Researcher: How does a protein grip a surface that mixes greasy helical side chains, exposed glutamates and a glycine-rich loop? That is the problem at this site on anti-sigma F factor from Protochlamydia, and our starting point is a 93-residue minibinder.

The target sequence is MHKKTFSASLASLHGMLEFIQAYGQKKSIDTFVLNKIILAAEEALVNIIHYGYPEKNGTIEITCEEPGRKPGIRILIKDQGIPFNPVEKAPSGKDYNPEELKVGGYGIYIFVGIMDRVEYRRRDEGNILSLIKYL

The starting binder is ELRIRQEPPYAFPGSDGETVYRFRFFVDEDADLTPEEIEELLRELIVEYLRKNGLEEAAKNIEGLEALHIPIPGRSPSERAYLFVAKVRLPPR

This is the structural model for those sequences.
């Protein structure tokens, strides 16, 4: 199974990460590469858990698939929470203040450092984040 | 000059009733310290957090201070950071 829905909660986080890990292992992705991919996914999931549902009643749908014609993994993370773009403007050198950053404030750094492509889209039904790593 | 930035740690249930605390630090590259020296400083920060939260016994269970070399978006390519990730496992009560 390549798609699964979870409660948007820290209690479900381990299961979300295991779901991604199981897909990567089935596709024989190198363990070092897969561990890094999971760190990027964890960052995205924790953002939704902490900020996506102010009333703390929501779900996260995770899809793992091949990224089209190239070998690799695409992780689609969908939620129906409030708009939250984890890849929008990172702190610049002028506005950079690490002590004022909240959980998820470093998301673009992690995504750019690990993944090959990161795409965010807001639809009427919620947020869609796509994390792509080519092999 | 060494600059350490920490996102708030978070906790979640792990396998077999364990609780897992996740710690993440972003550290500017510092030519005067090795990654190993930085890891030791970060370990001390984790221990202090655990002590302040009544979890001192878990300090022996610190795992995986992995360093990932991460570019800083919007900065010069020569300005980079390390992401250090650790977990601390608390056994079931």
């Amino acid at each position: 199974m390549h798609k699964k829905t979870f409660s948007a909660s820290l209690a479900s986080l381990h299961g979300m990460l295991e779901f991604i890990q199981a897909y990567g292992q089935k596709k024989s992705i190198d363990t070092f590469v897969l561990n890094k991919i999971i760190l990027a996914a964890e960052e995205a999931l924790v953002n939704i858990i902490h900020y996506g549902y102010p009333e703390k009643n929501g779900t996260i749908e995770i899809t793992c698939e091949e990224p089209g014609r190239k070998p690799g993994i695409r992780i689609l993370i969908k939620d129906q929470g409030i708009p939250f773009n984890p890849v929008e403007k990172a702190p610049s050198g002028k506005d950079y203040n690490p002590e004022e950053l909240k959980v998820g404030g470093y998301g673009i750094y992690i995504f750019v450092g690990i993944m090959d492509r990161v795409e965010y889209r807001r639809r009427d039904e919620g947020n869609i984040l796509s994390l792509i790593k080519y092999l | 000059e060494l600059r350490i930035r920490q996102e708030p740690p978070y906790a979640f249930p792990g396998s077999d009733g364990e609780t897992v605390y996740r710690f993440r630090f972003f550290v500017d590259e510092d030519a005067d310290l090795t990654p190993e020296e930085i890891e030791e400083l970060l370990r001390e920060l984790i221990v202090e957090y655990l002590r302040k939260n009544g979890l001192e016994e878990a300090a022996k269970n610190i795992e995986g201070l992995e360093a990932l070399h991460i570019p800083i978006p919007g900065r010069s390519p020569s300005e980079r950071a390390y992401l250090f990730v650790a977990k601390v496992r608390l056994p079931p009560r």

Modeller: The structures here are computed, and every effect on binding is a prediction, not a measurement. Each variant is compared with the current lead, initially the starting binder.

Researcher: Consider F26E, where the binder's strand residue F26 rests against target Y106 and I110. Does it raise, lower or preserve binding?

Modeller: It lowers predicted binding. Glutamate still touches Y106 but loses I110, and binder R5 loses target Y96. A charge probably suits this hydrophobic patch poorly.

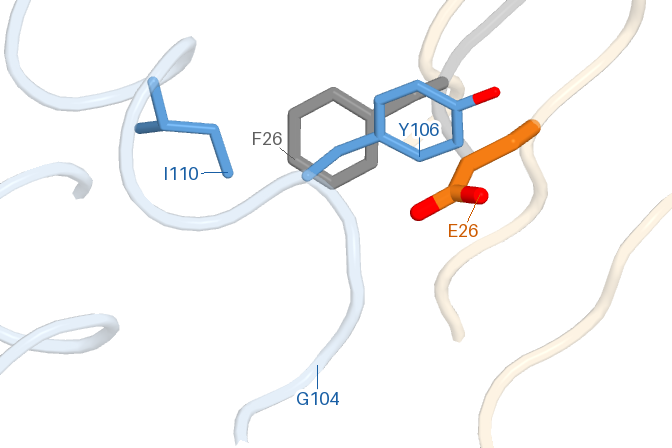
F26E near target Y106 and I110, with the old side chain gray, the new one orange and target residues blue. Dashes in these pictures mark polar contacts in a single prediction; the text counts only contacts that most of the models share.

Researcher: Binder F12 contacts target L10 and L13, while binder R22 forms a salt bridge with target E42. Is F12I with R22E better, worse or a tie?

Modeller: Far worse in the prediction, with no reliable bound structure. Losing the ring and placing an acid opposite E42 could each hurt; their effects cannot be separated.

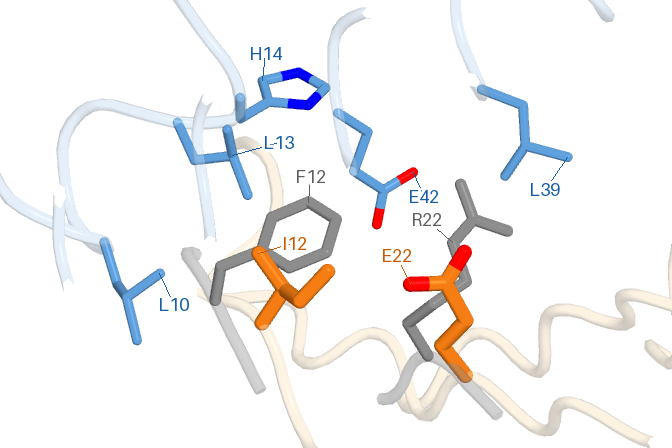
F12I and R22E near target L10, L13 and E42.

Researcher: Binder R5 touches target Y96 and Y106, hydrogen bonding to the latter, and the binder's loop residue R75 touches target G93. Is R5P with R75F likely to be stickier?

Modeller: No, it is predicted to be much less sticky, and its placement is uncertain. Proline lacks a backbone NH and may disrupt the first strand, though this pair does not isolate it.

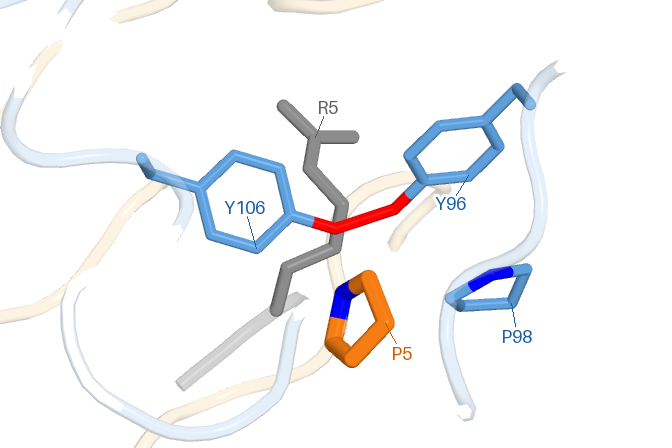
R5P near target Y96, P98 and Y106.

Researcher: Binder Y10 lies against target E42 and V46 and hydrogen bonds to E42. How does Y10Q affect the bound state?

Modeller: The modelled bound state is destabilised, and no dependable arrangement emerges. Glutamine can hydrogen bond too, so tyrosine's reach and broad ring probably matter.

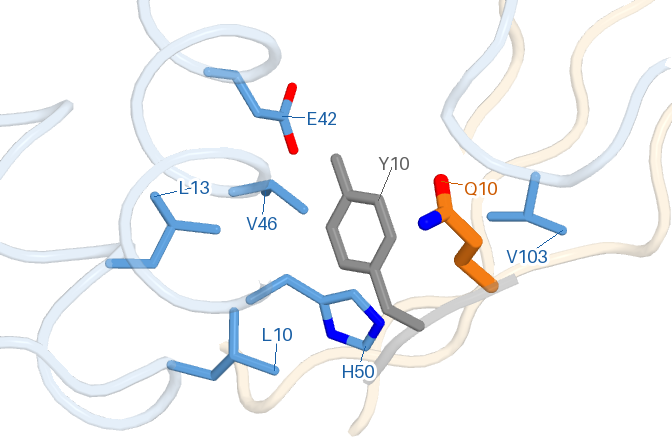
Y10Q near target E42 and V46.

Researcher: F12R replaces the ring beside target L10 and L13. Is it a stronger or weaker binder than the current lead?

Modeller: A weaker one, as predicted. Arginine keeps L13 and gains a salt bridge with target E42, but loses L10, while binder F26 loses target Y106 and I110. The charge pair apparently cannot repay the lost packing.

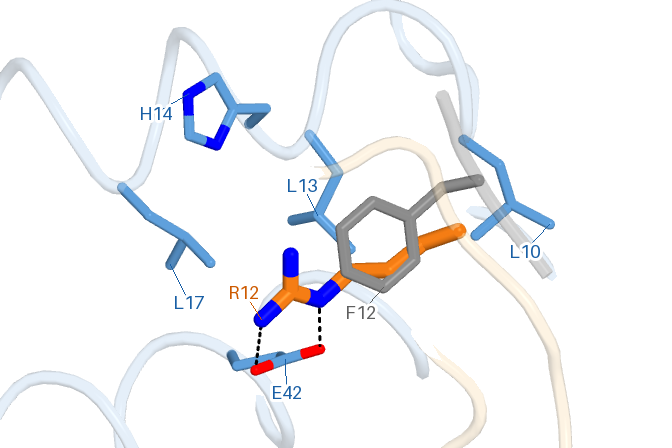
F12R near target L10, L13 and E42.

Researcher: If R5I replaced the arginine touching target Y96 and Y106, would binding suffer?

Modeller: No, it is expected to hold steady. Isoleucine contacts target L101 and Y106, perhaps offsetting the lost hydrogen bond and Y96 contact. The current lead keeps R5.

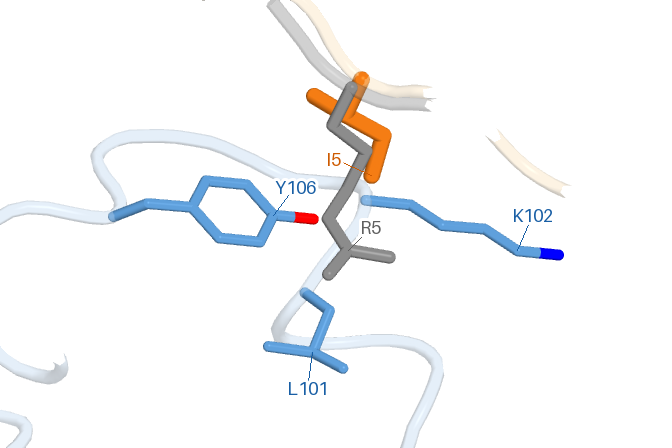
R5I near target L101 and Y106, with the old binder overlaid on the new pose.

Researcher: Take F12W, beside target L10 and L13, together with R75F, beside target G93. Does binding rise, fall or hold?

Modeller: Predicted binding falls. Tryptophan retains both leucines, and F75 only grazes target Y106. Binder R5 stops packing against Y106, and binder Y10 against target E42. The larger ring might shift the fit, but either substitution could be responsible.

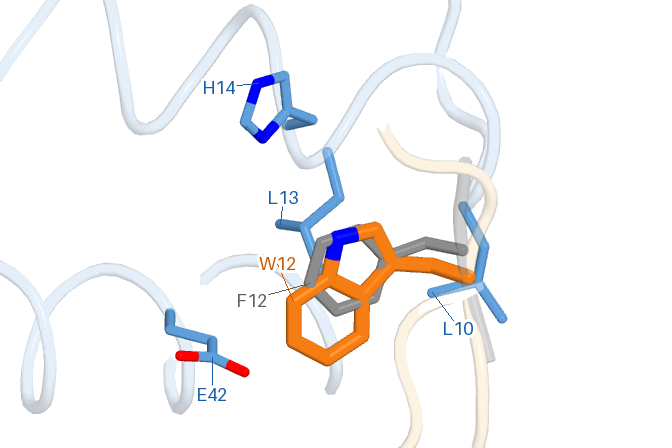
F12W near target L10, L13 and H14.

Researcher: Y10V replaces the tyrosine against target E42 and V46, and P71V the proline against target G113. Better, worse or a tie?

Modeller: Far worse by prediction, without a trustworthy placement. As with Y10Q, losing the tyrosine is a plausible cause, although P71V may contribute.

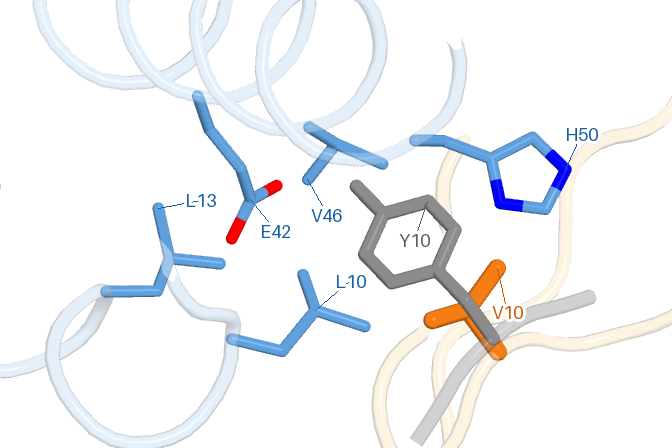
Y10V near target E42 and V46.

Researcher: Now R5T, beside target Y96 and Y106, comes with P8L, where the binder's loop proline touches target V103. Likely stickier?

Modeller: No, likely less sticky in the model. Threonine keeps only its packing against Y106. Leucine contacts target K102 and V103, with a backbone hydrogen bond to K102. Those gains may not cover a smaller side chain at 5 or a looser loop.

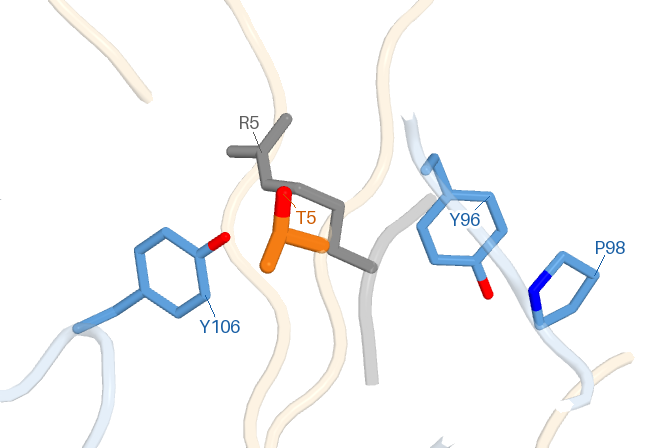
R5T near target Y96 and Y106.

Researcher: Binder A11 only brushes target L10. What does A11S do to the bound state?

Modeller: The predicted bound state is essentially unaltered. Serine makes the same marginal contact, so its hydroxyl probably has little to do. A11 stays.

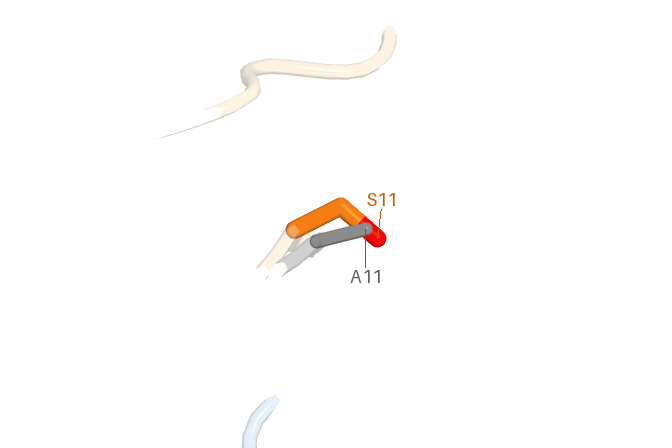
A11S, with no target residue close enough to be drawn.

Researcher: The binder's strand residue L83 sits against target I110. Is L83I stronger or weaker?

Modeller: Neither; it is predicted to bind about equally. Isoleucine still meets I110, suggesting that either hydrophobic shape serves. L83 stays.

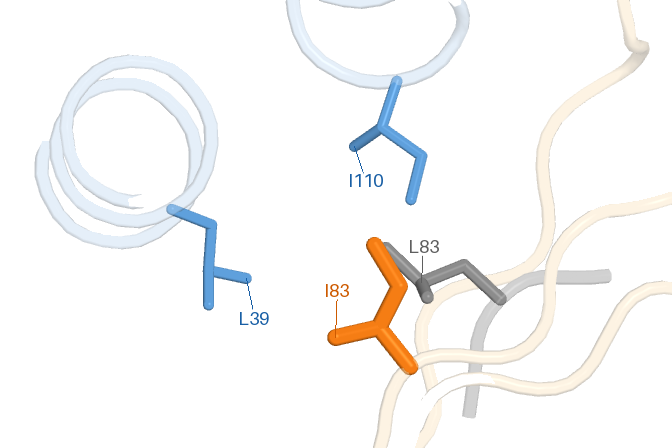
L83I near target L39 and I110, with the old binder overlaid on the new pose.

Researcher: Binder I70 lies against target Y109 and G113. Would binding suffer with I70Q?

Modeller: Yes, predicted binding suffers greatly, and the complex cannot be modelled with confidence. Glycine leaves a helix surface open to close packing, and a polar amide is probably a poor cover for it.

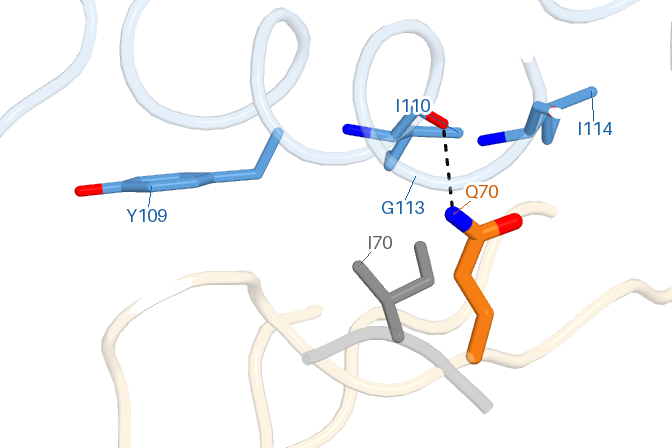
I70Q near target Y109 and G113.

Researcher: Consider R3Q, at a binder position with no consistent target contact. Does it raise, lower or preserve binding?

Modeller: It preserves predicted binding. Glutamine also finds no lasting partner, which likely explains the indifference. The starting binder remains the current lead.

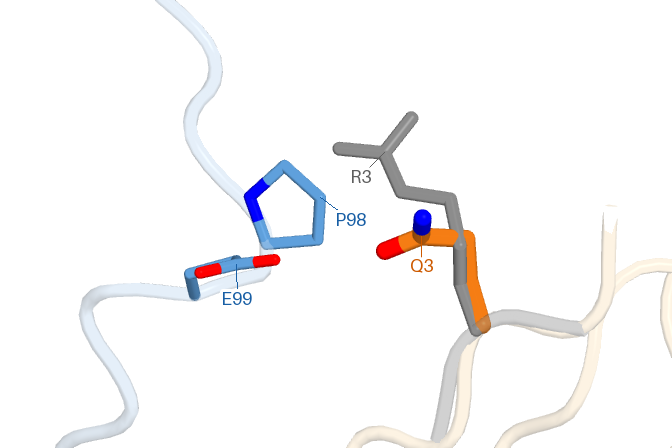
R3Q near target P98 and E99.

Researcher: F12Y alters the ring against target L10 and L13, and V85A trims the valine against target L39. Better, worse or a tie?

Modeller: Better, according to the prediction. Tyrosine keeps both leucines and also reaches target H14, while alanine still touches L39. Extending the ring's reach may help, as may reducing bulk at 85, but neither is isolated. Both substitutions enter the current lead.

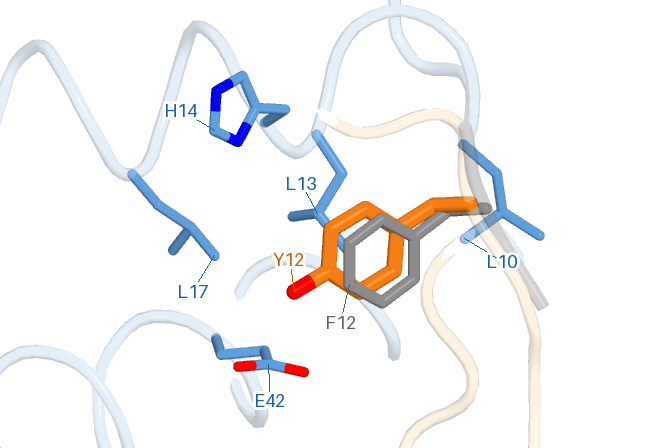
F12Y near target L10, L13 and H14.

Researcher: In this lead, binder R75 only skims target G93 and Y96. Is R75N likely to be stickier?

Modeller: No, predicted binding is about unchanged. Asparagine contacts target K94 instead, apparently trading one peripheral contact for another. R75 stays.

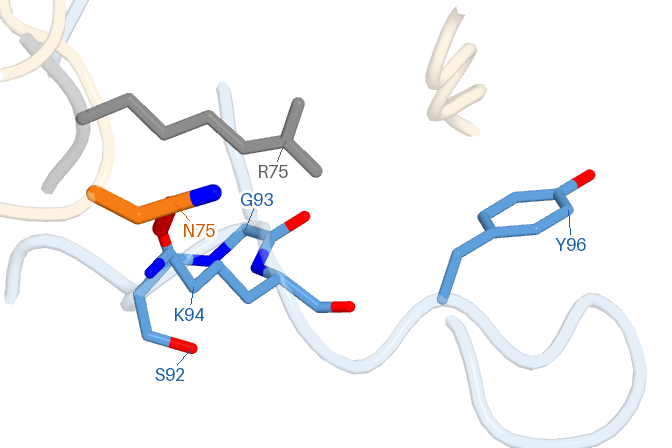
R75N near target G93, K94 and Y96.

Researcher: Binder L68 touches target K36 and I114, and binder P73 touches target Y109. How do L68M and P73I together affect the bound state?

Modeller: It is essentially unaltered in the model. Methionine keeps only K36, and isoleucine just brushes target Y109 and V112. The thinner contacts do not explain the tie. Neither substitution is kept.

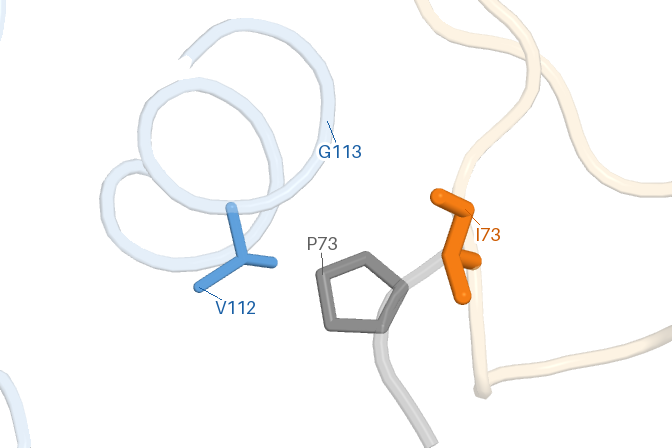
P73I near target V112 and G113, with the old binder overlaid on the new pose.

Researcher: Binder R24 forms a salt bridge with target E43, and binder L83 meets target I110. Is R24E with L83I stronger or weaker?

Modeller: Weaker, by prediction. E24 touches I110 but sits near the like charge of E43, and I83 contacts target Y109 and I110. Binder R22 and K87 gain salt bridges with target E43 and E42 respectively, while binder F26 loses I110. Since L83I alone ties on the starting binder, the charge reversal is the likelier cause.

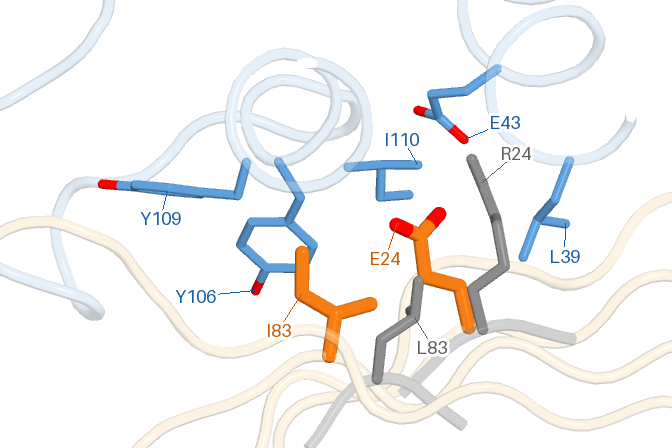
R24E and L83I near target E43, Y109 and I110.

Researcher: If R75F alone replaced the arginine skimming target G93 and Y96, would binding suffer?

Modeller: No, it is predicted to improve, and this variant becomes the current lead. Phenylalanine settles against target Y106, and binder I72 now joins it there, plausibly extending a hydrophobic cluster. The losses in the earlier R75F pairs may therefore come from R5P and F12W, although that background differs.

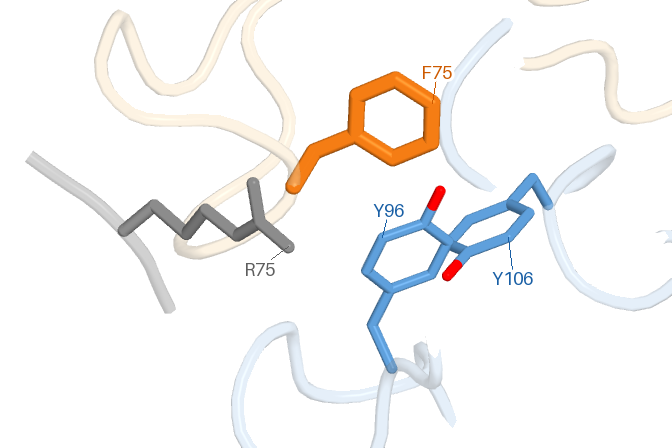
R75F near target Y96 and Y106, with the old binder overlaid on the new pose.

Researcher: Which design is best overall?

Modeller: The one carrying F12Y, R75F and V85A. Its modelled interface is confident, and its predicted binding is far better than the starting binder's.

Its sequence is ELRIRQEPPYAYPGSDGETVYRFRFFVDEDADLTPEEIEELLRELIVEYLRKNGLEEAAKNIEGLEALHIPIPGFSPSERAYLFAAKVRLPPR

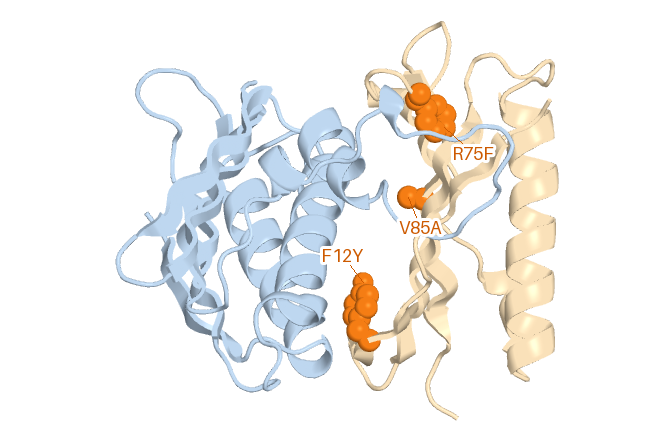
The whole final complex, with the target pale blue, the binder pale orange and side chains that differ from the start as orange spheres.

Researcher: What does this target want from a binder?

Modeller: The predictions favor hydrophobic cover over the target's Y106, Y109, I110 and G113, supplied by binder F26, I70, I72 and F75, with leucine or isoleucine at 83. They favor tyrosine at binder position 10, against target E42 and V46, and a medium-sized aromatic at 12, against target L10 and L13. Tyrosine there does best in combination with alanine at 85. Binder arginines 22 and 24 complement target E42 and E43.

Binder positions 3 and 11 tolerate the polar substitutions tried, and 5 accepts isoleucine. The predictions argue against glutamate at 26, glutamine at 10 or 70, and arginine at 12. With less certainty, because these substitutions come in pairs, they also disfavor proline at 5, tryptophan at 12 and acids facing the target's glutamates.